Interviewer: An arginine on a helix stands out at this site on the sulfur carrier protein ThiS from Paraglaciecola sp. Our binder is a nanobody, numbered sequentially rather than by an antibody scheme.

The target is: MITVYFNSQPLSVPADTNLRDILALVATTQQSHEAFANVAAVVNECIVPKSQWPHYQCQASDNIELFAAVAGG

The starting binder is: QVQLVESGGGPVEAGGSLRLSCAASGRTSSIDYMAWFRQAPGKEREFLSVLIWRLGVASIADSVKGRFTMSRDPAKITVYLQMNGLKPEDTAVYYCAAERPGDGYPAFRESEFDDWGQGTQVTVSS

A model of the two together, with the target as the first chain:
């Protein structure tokens, strides 16, 4: 088990957890399965592209933030 | 590819219980999520529950919360749906599904699952 932070809240997760697993956990707890088509994930102040979410292996003390992407046009 | 085999369905009287099983085989290391859906005659496939494999955490649809629970046995690479307090309205074919690694925000819609079992019939008599 490792500890990561989602929007500053600690989560205890298995060591092989990837970023998409964290987002799935958030999706199941908020019961909001459709609303986040345009979100940006930021880990340790660096944007992680959607294509990399299932490939980014979480590390202990990672700070994970999810932002609604504002469409500029 | 992942092969999924459901079992445990059958006839049951109203108020009864059933435990469905879904055993996964093949390239099971690629499973991110496993889910249960059902389809009643003349209706669209309905989401019931999902389990996030690496976390072992399950979520149950509100329509069956309190009656159905989902669990796993990681040694057997198997998920279960425990169904209690069954009603005639629960009569349907129950499907197990597995999602391969995806690159979008998890939505758990039918279209997000690529591997499906053949289904197991549950028939609840009054």
């Amino acid at each position: 088990m490792i500890t990561v932070y989602f929007n500053s809240q600690p989560l205890s997760v298995p060591a092989d957890t990837n970023l998409r697993d964290i987002l799935a956990l958030v999706a199941t707890t908020q019961q909001s399965h459709e609303a986040f088509a345009n979100v940006a994930a930021v880990v340790n102040e660096c944007i992680v592209p959607k294509s990399q979410w299932p490939h980014y292996q979480c590390q202990a003390s990672d700070n994970i933030e999810l932002f609604a992407a504002v469409a500029g046009g | 590819q992942v092969q999924l085999v459901e079992s445990g369905g059958g006839p049951v009287e109203a108020g009864g219980s059933l435990r469905l099983s879904c055993a996964a085989s093949g390239r099971t290391s690629s499973i991110d999520y496993m889910a249960w859906f059902r389809q009643a005659p003349g209706k669209e496939r309905e989401f019931l529950s999902v389990l996030i494999w690496r976390l072992g955490v399950a979520s149950i649809a509100d329509s069956v919360k309190g009656r159905f629970t989902m669990s796993r046995d990681p040694a057997k690479i198997t998920v279960y749906l425990q169904m209690n307090g069954l009603k005639p309205e629960d009569t349907a074919v129950y499907y197990c599904a597995a999602e391969r690694p995806g690159d979008g925000y998890p939505a758990f819609r039918e279209s997000e699952f690529d591997d499906w079992g053949q289904g197991t019939q549950v028939t609840v008599s009054s």

Designer: That is target Arg20, met by binder Tyr33, Glu99 and the CDR3 backbone. All structures and outcomes here are computed, with no experimental confirmation. Each mutant is compared with the baseline, the best design so far.

Interviewer: Would swapping to p.Ile52Leu + p.Leu55Ile improve our binder?

Designer: No, it's predicted to be a lateral change, so the baseline stays. In CDR2, residue 52 trades target Ala24 for Asp21, and residue 55 trades target Leu25 for Asp16. These similar hydrophobic side chains seem merely to redistribute the packing.

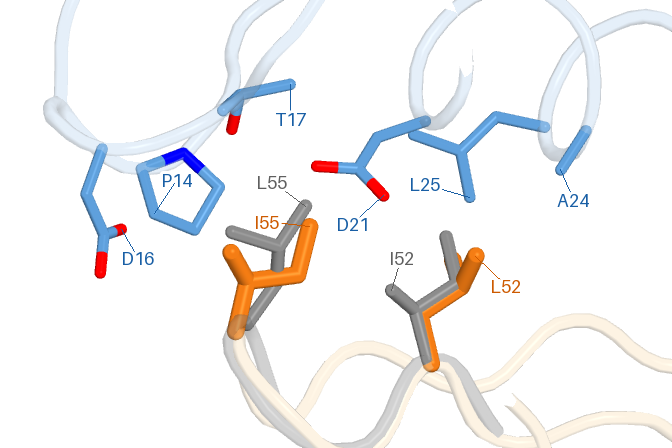
Substitutions p.Ile52Leu + p.Leu55Ile, old side chains gray and new orange, with target residues including Asp21 and Leu25 in blue. Dashes in these pictures mark polar contacts in a single prediction; the discussion ignores those that don't recur across predictions.

Interviewer: Sort p.Val50Ile + p.Tyr105Trp: stronger, weaker or unchanged?

Designer: About unchanged in the prediction, so neither is kept. Binder residue 50 still only grazes target Thr28. In CDR3, tryptophan retains tyrosine's contacts with target Leu23, Phe36 and Trp53, exchanging Ala27 for Ala37 and Val39.

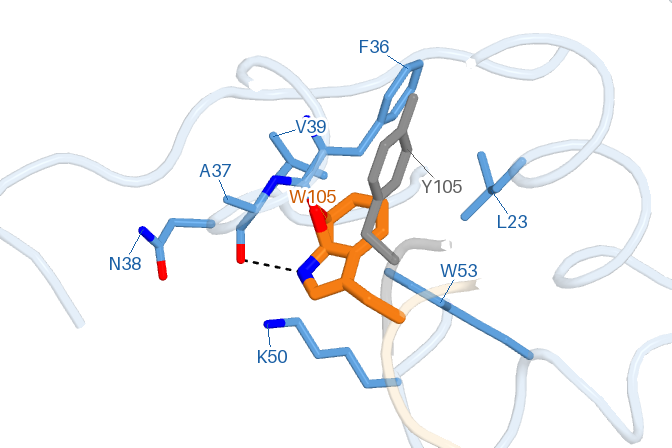
Substitution p.Tyr105Trp beside target Leu23, Phe36 and Trp53.

Interviewer: What's p.Gly102Asn + p.Tyr105His likely to do to binding?

Designer: It's predicted to enhance it, and both enter the baseline. Binder Asn102 adds a side-chain hydrogen bond to target Arg20 alongside the backbone one, while the smaller His105 touches only target Val39 and Trp53. An amide oxygen suits arginine, but neither substitution can take sole credit.

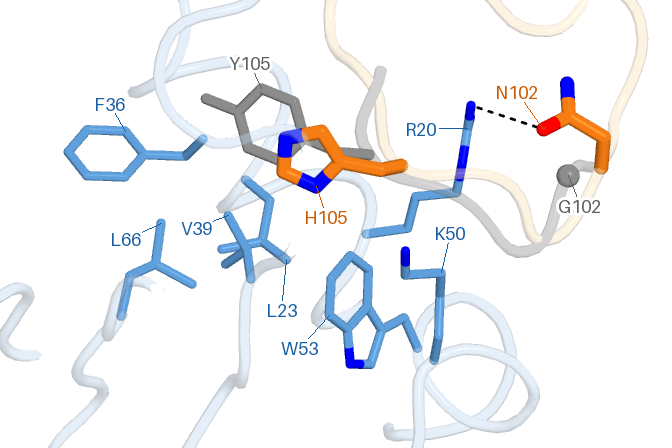
Substitutions p.Gly102Asn + p.Tyr105His with target Arg20, Val39 and Trp53.

Interviewer: Your call on p.Ser59Ile + p.Asn102His: keep, cut or indifferent?

Designer: Cut; predicted binding worsens greatly. In CDR2, isoleucine loses serine's hydrogen bonds to target Thr28 and the Leu25 backbone. Binder His102 holds target Arg20 by its backbone alone. Either polar loss could matter.

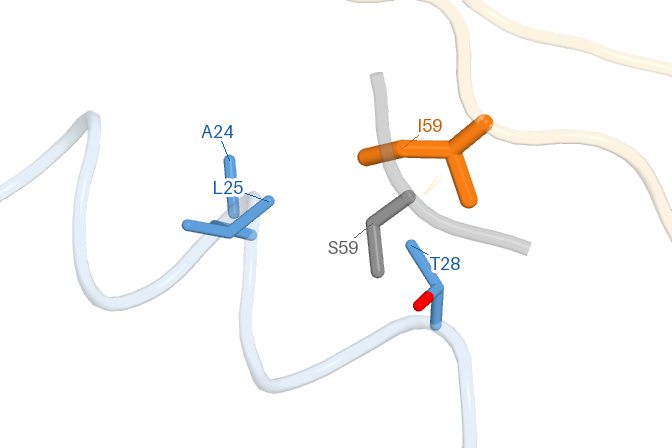
Substitution p.Ser59Ile near target Ala24, Leu25 and Thr28.

Interviewer: True or false: p.Phe108His would outperform the baseline.

Designer: True, by a wide predicted margin, and it carries forward. This CDR3 ring keeps target Ala27 and leaves Ala24 for Ala35 and Phe36. Binder Tyr33 also gains a hydrogen bond to the target's Asp21 backbone. A smaller, more polar ring may let the loop settle better.

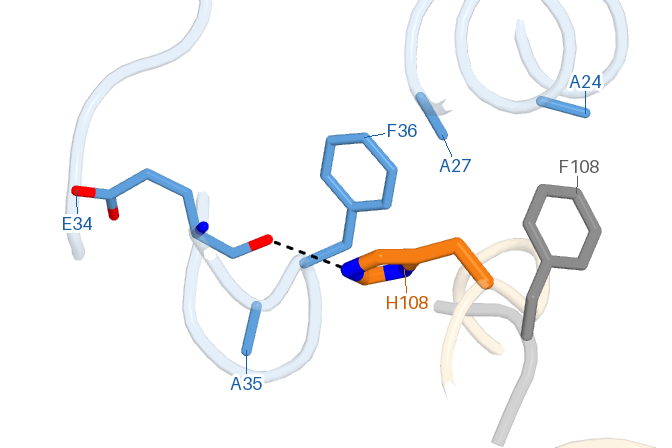
Substitution p.Phe108His among target Ala24, Ala27, Ala35 and Phe36.

Interviewer: Is p.His108Phe + p.Arg109Gly tighter or looser than that baseline?

Designer: Looser, as modelled. Phenylalanine returns to target Ala24, binder Gly104 loses its backbone bond to target Arg20, and binder residue 109 has little contact either way. That fits a preference for His108, though glycine may also loosen the loop.

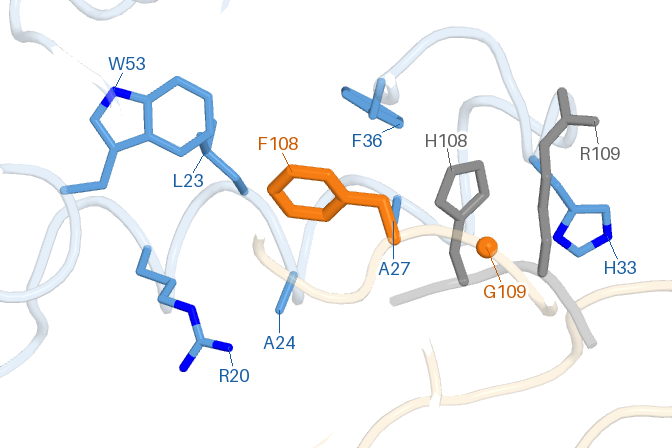
Substitutions p.His108Phe + p.Arg109Gly with target Ala24, His33 and Phe36.

Interviewer: Would moving to p.Val50His + p.Arg54Ile be an improvement?

Designer: No, a large predicted setback. Binder Arg54, in CDR2, normally forms a salt bridge with target Asp21 and bonds to the Asp16 backbone, while binder Val50 only skims the helix. Isoleucine cannot supply arginine's chemistry, but the mutant has no reliable pose to explain the result.

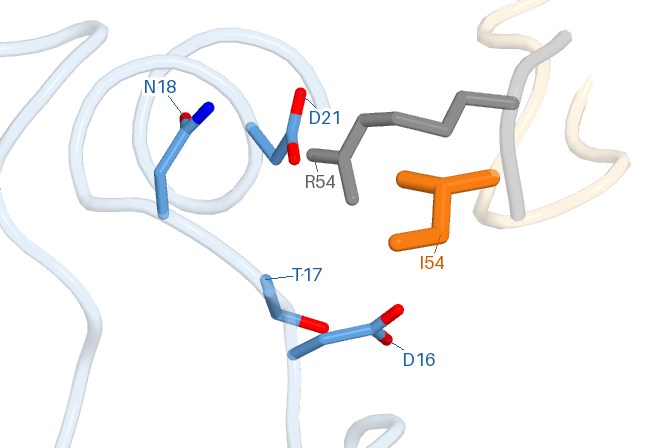
Substitution p.Arg54Ile with target Asp16 and Asp21.

Interviewer: Where does p.Asp32Trp belong: stronger, weaker or unchanged?

Designer: Much weaker, computationally. This CDR1 residue gives up a salt bridge with target Arg20 to lie against target Pro54. The new packing apparently cannot replace the charge pair.

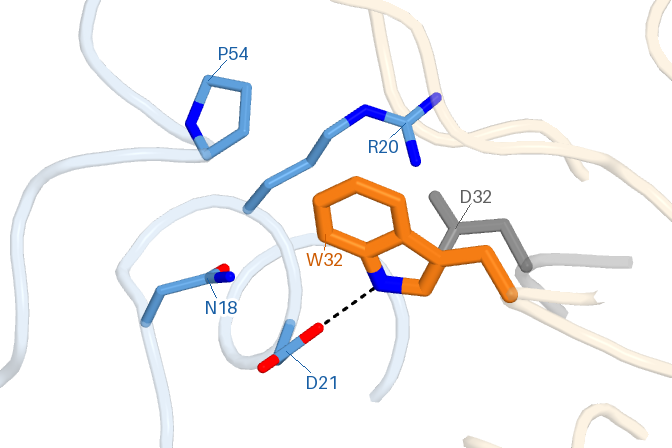
Substitution p.Asp32Trp near target Arg20 and Pro54.

Interviewer: How is p.Pro106Ala likely to affect binding?

Designer: It's expected to diminish it. The CDR3 proline nestles among target Arg20, Leu23, Ala24, Phe36 and Trp53, whereas alanine reaches only Leu23. The ring probably both fills space and shapes the loop.

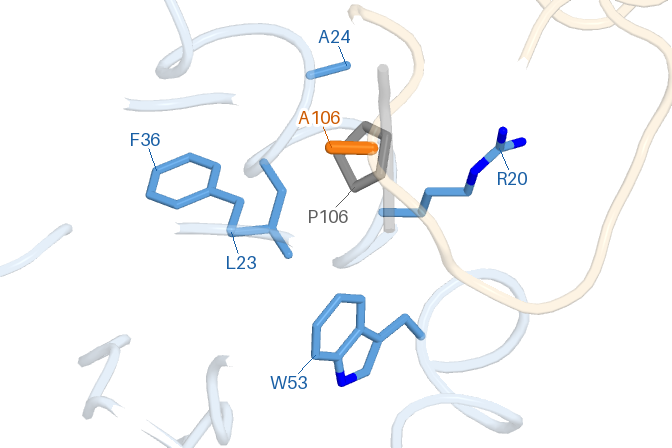
Substitution p.Pro106Ala beside target Leu23, Phe36 and Trp53.

Interviewer: And p.Pro106His: keep, cut or indifferent?

Designer: Cut; modelled binding worsens. Histidine retains only target Ala24. With both smaller and larger replacements losing contacts, proline's shape seems to be what counts.

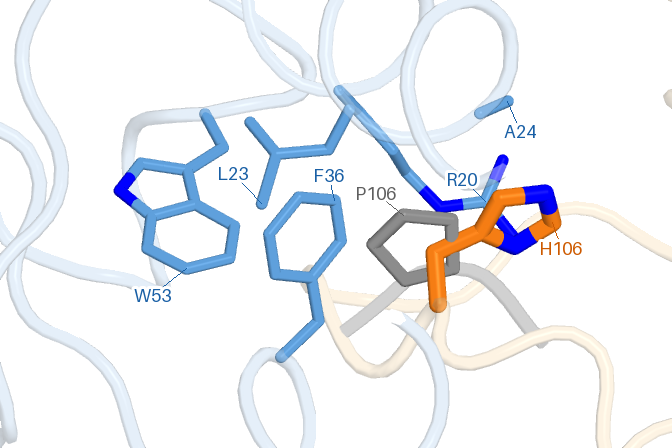
Substitution p.Pro106His beside target Arg20, Leu23 and Ala24.

Interviewer: True or false: p.Asp103Phe would beat the baseline.

Designer: False, it's predicted to fall far short. The CDR3 aspartate only brushes target Lys50 and Ser51, while phenylalanine rests on target Pro54 and His55. Binder Tyr33, however, loses its bond to the target's Asp21 backbone, so the bulk may disturb the fit elsewhere.

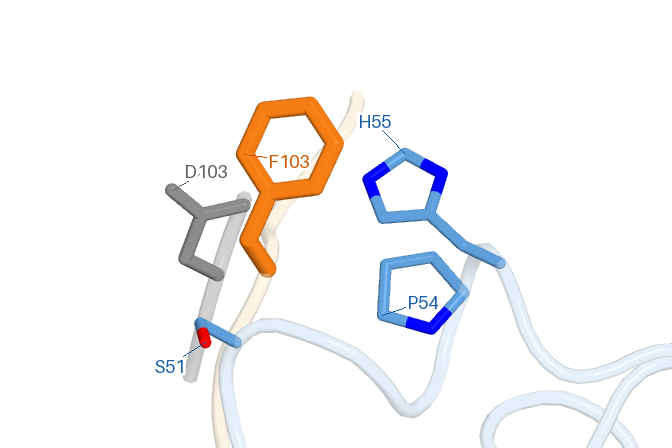
Substitution p.Asp103Phe near target Ser51, Pro54 and His55.

Interviewer: Does p.Ile52Pro bind more tightly or more loosely?

Designer: Far more loosely, by prediction. Proline keeps target Leu25 but loses Asp21, and binder Ser59 loses its bond to the target's Leu25 backbone. Proline's constrained backbone may distort CDR2.

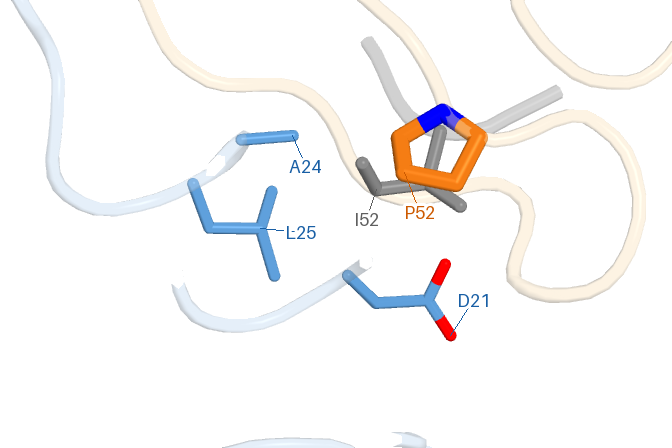
Substitution p.Ile52Pro with target Asp21, Ala24 and Leu25.

Interviewer: Would adopting p.Leu55Arg + p.Asn102Gly help?

Designer: No, it's a major computed setback. Binder Arg55 engages target Asp21 and the Asp16 backbone, but its neighbour Arg54 loses that backbone bond. Binder Gly102 forfeits the hydrogen bond to target Arg20. Competing arginines, the missing amide or both could be responsible.

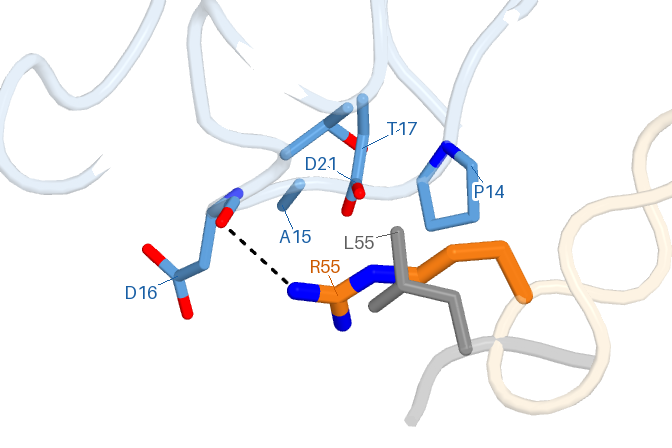
Substitution p.Leu55Arg near target Pro14, Asp16 and Asp21.

Interviewer: Classify p.Gly104Arg + p.His105Tyr: stronger, weaker or unchanged?

Designer: Stronger in the prediction, making a new baseline. Binder Arg104 preserves the backbone bond to target Arg20, and Tyr105 spreads across target Leu23, Phe36, Val39, Trp53 and Leu66. The larger ring plausibly suits that hydrophobic patch. Still, the reverse substitution belongs to an earlier improving pair, so context may matter.

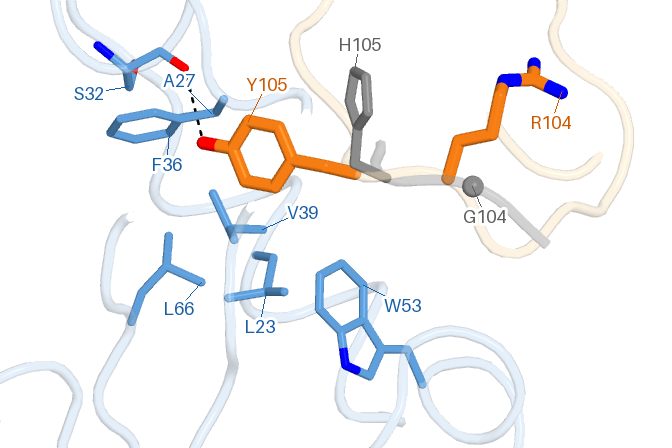
Substitutions p.Gly104Arg + p.His105Tyr with target Phe36, Trp53 and Leu66.

Interviewer: What should p.Arg54Ser do to binding?

Designer: Diminish it sharply, the prediction says. Serine scarcely reaches target Asp21, losing both that salt bridge and the bond to the Asp16 backbone. This acidic corner seems to need arginine's length and charge.

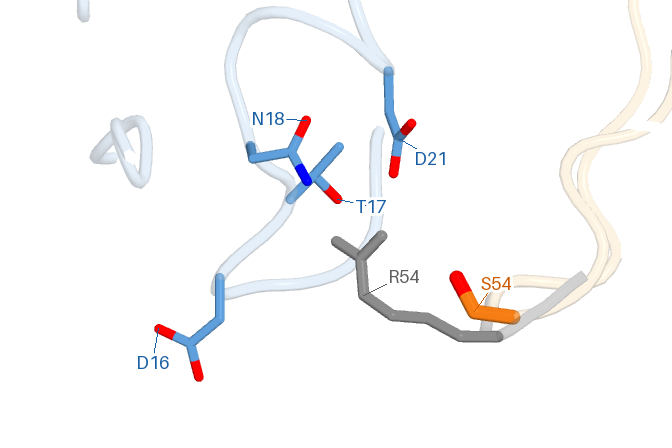
Substitution p.Arg54Ser near target Asp16 and Asp21.

Interviewer: Keep, cut or indifferent on p.Ala107Arg + p.Arg109Trp?

Designer: Cut; computed binding is far worse. In CDR3, Arg107 gains a backbone bond with target Ala35, and Trp109 covers target Leu23, Ala24, Ala27, Ala35 and Phe36, where arginine bonded to the His33 backbone. But the pose shifts and binder Asn102 releases target Arg20, which may outweigh those gains.

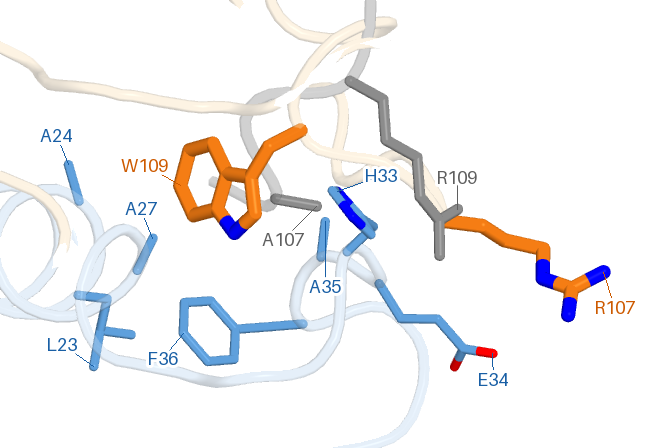
Substitutions p.Ala107Arg + p.Arg109Trp with target His33, Ala35 and Phe36.

Interviewer: True or false: p.Arg54Ser + p.Tyr105Phe would outperform the baseline.

Designer: False, it's predicted to underperform badly, with no trustworthy pose to interpret. Removing binder Arg54 and its bridge to target Asp21 is already costly alone, so this says little about the tyrosine's hydroxyl.

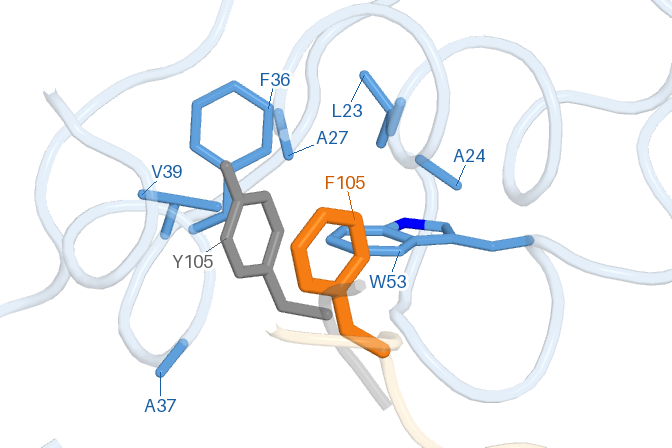
Substitution p.Tyr105Phe with target Leu23, Phe36 and Trp53.

Interviewer: Which design comes out best overall?

Designer: The one carrying p.Gly102Asn + p.Gly104Arg + p.Phe108His, with residue 105 back to tyrosine. It is predicted to bind far better than the start, with a confidently modelled interface.

Its sequence is: QVQLVESGGGPVEAGGSLRLSCAASGRTSSIDYMAWFRQAPGKEREFLSVLIWRLGVASIADSVKGRFTMSRDPAKITVYLQMNGLKPEDTAVYYCAAERPNDRYPAHRESEFDDWGQGTQVTVSS

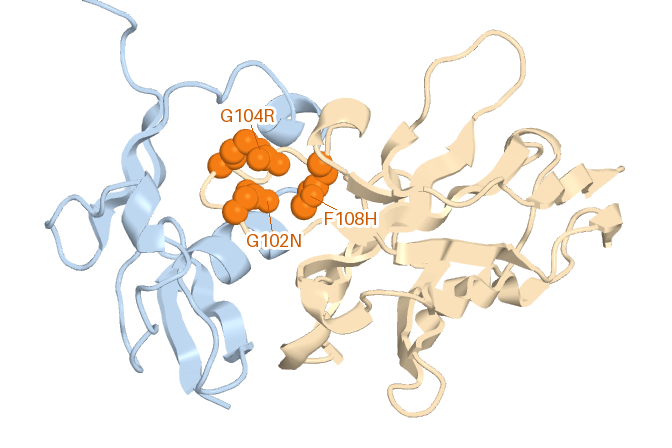
The whole final complex, target pale blue and binder pale orange, with side chains that differ from the start as orange spheres.

Interviewer: So what does this target want from a binder?

Designer: The predictions favor surrounding target Arg20 with acids and hydrogen-bond acceptors: binder Asp32, Glu99, Asn102 and the backbone at 104. For target Asp21 and the Asp16 backbone, they favor a long, positive side chain at binder position 54, with binder Tyr33 also bonding to Asp21.

In CDR2, they favor aliphatic side chains at 52 and 55 and probably a small hydroxyl at 59. In CDR3, they favor an aromatic ring at 105 against target Phe36 and Trp53, proline at 106, and histidine over phenylalanine at 108.

They argue against shortening binder Arg54, replacing Pro106, putting proline at 52, or trading Asp32 or Asp103 for bulky aromatics. Extra packing seems a poor bargain when it costs polar bonds to target Arg20 or Asp21.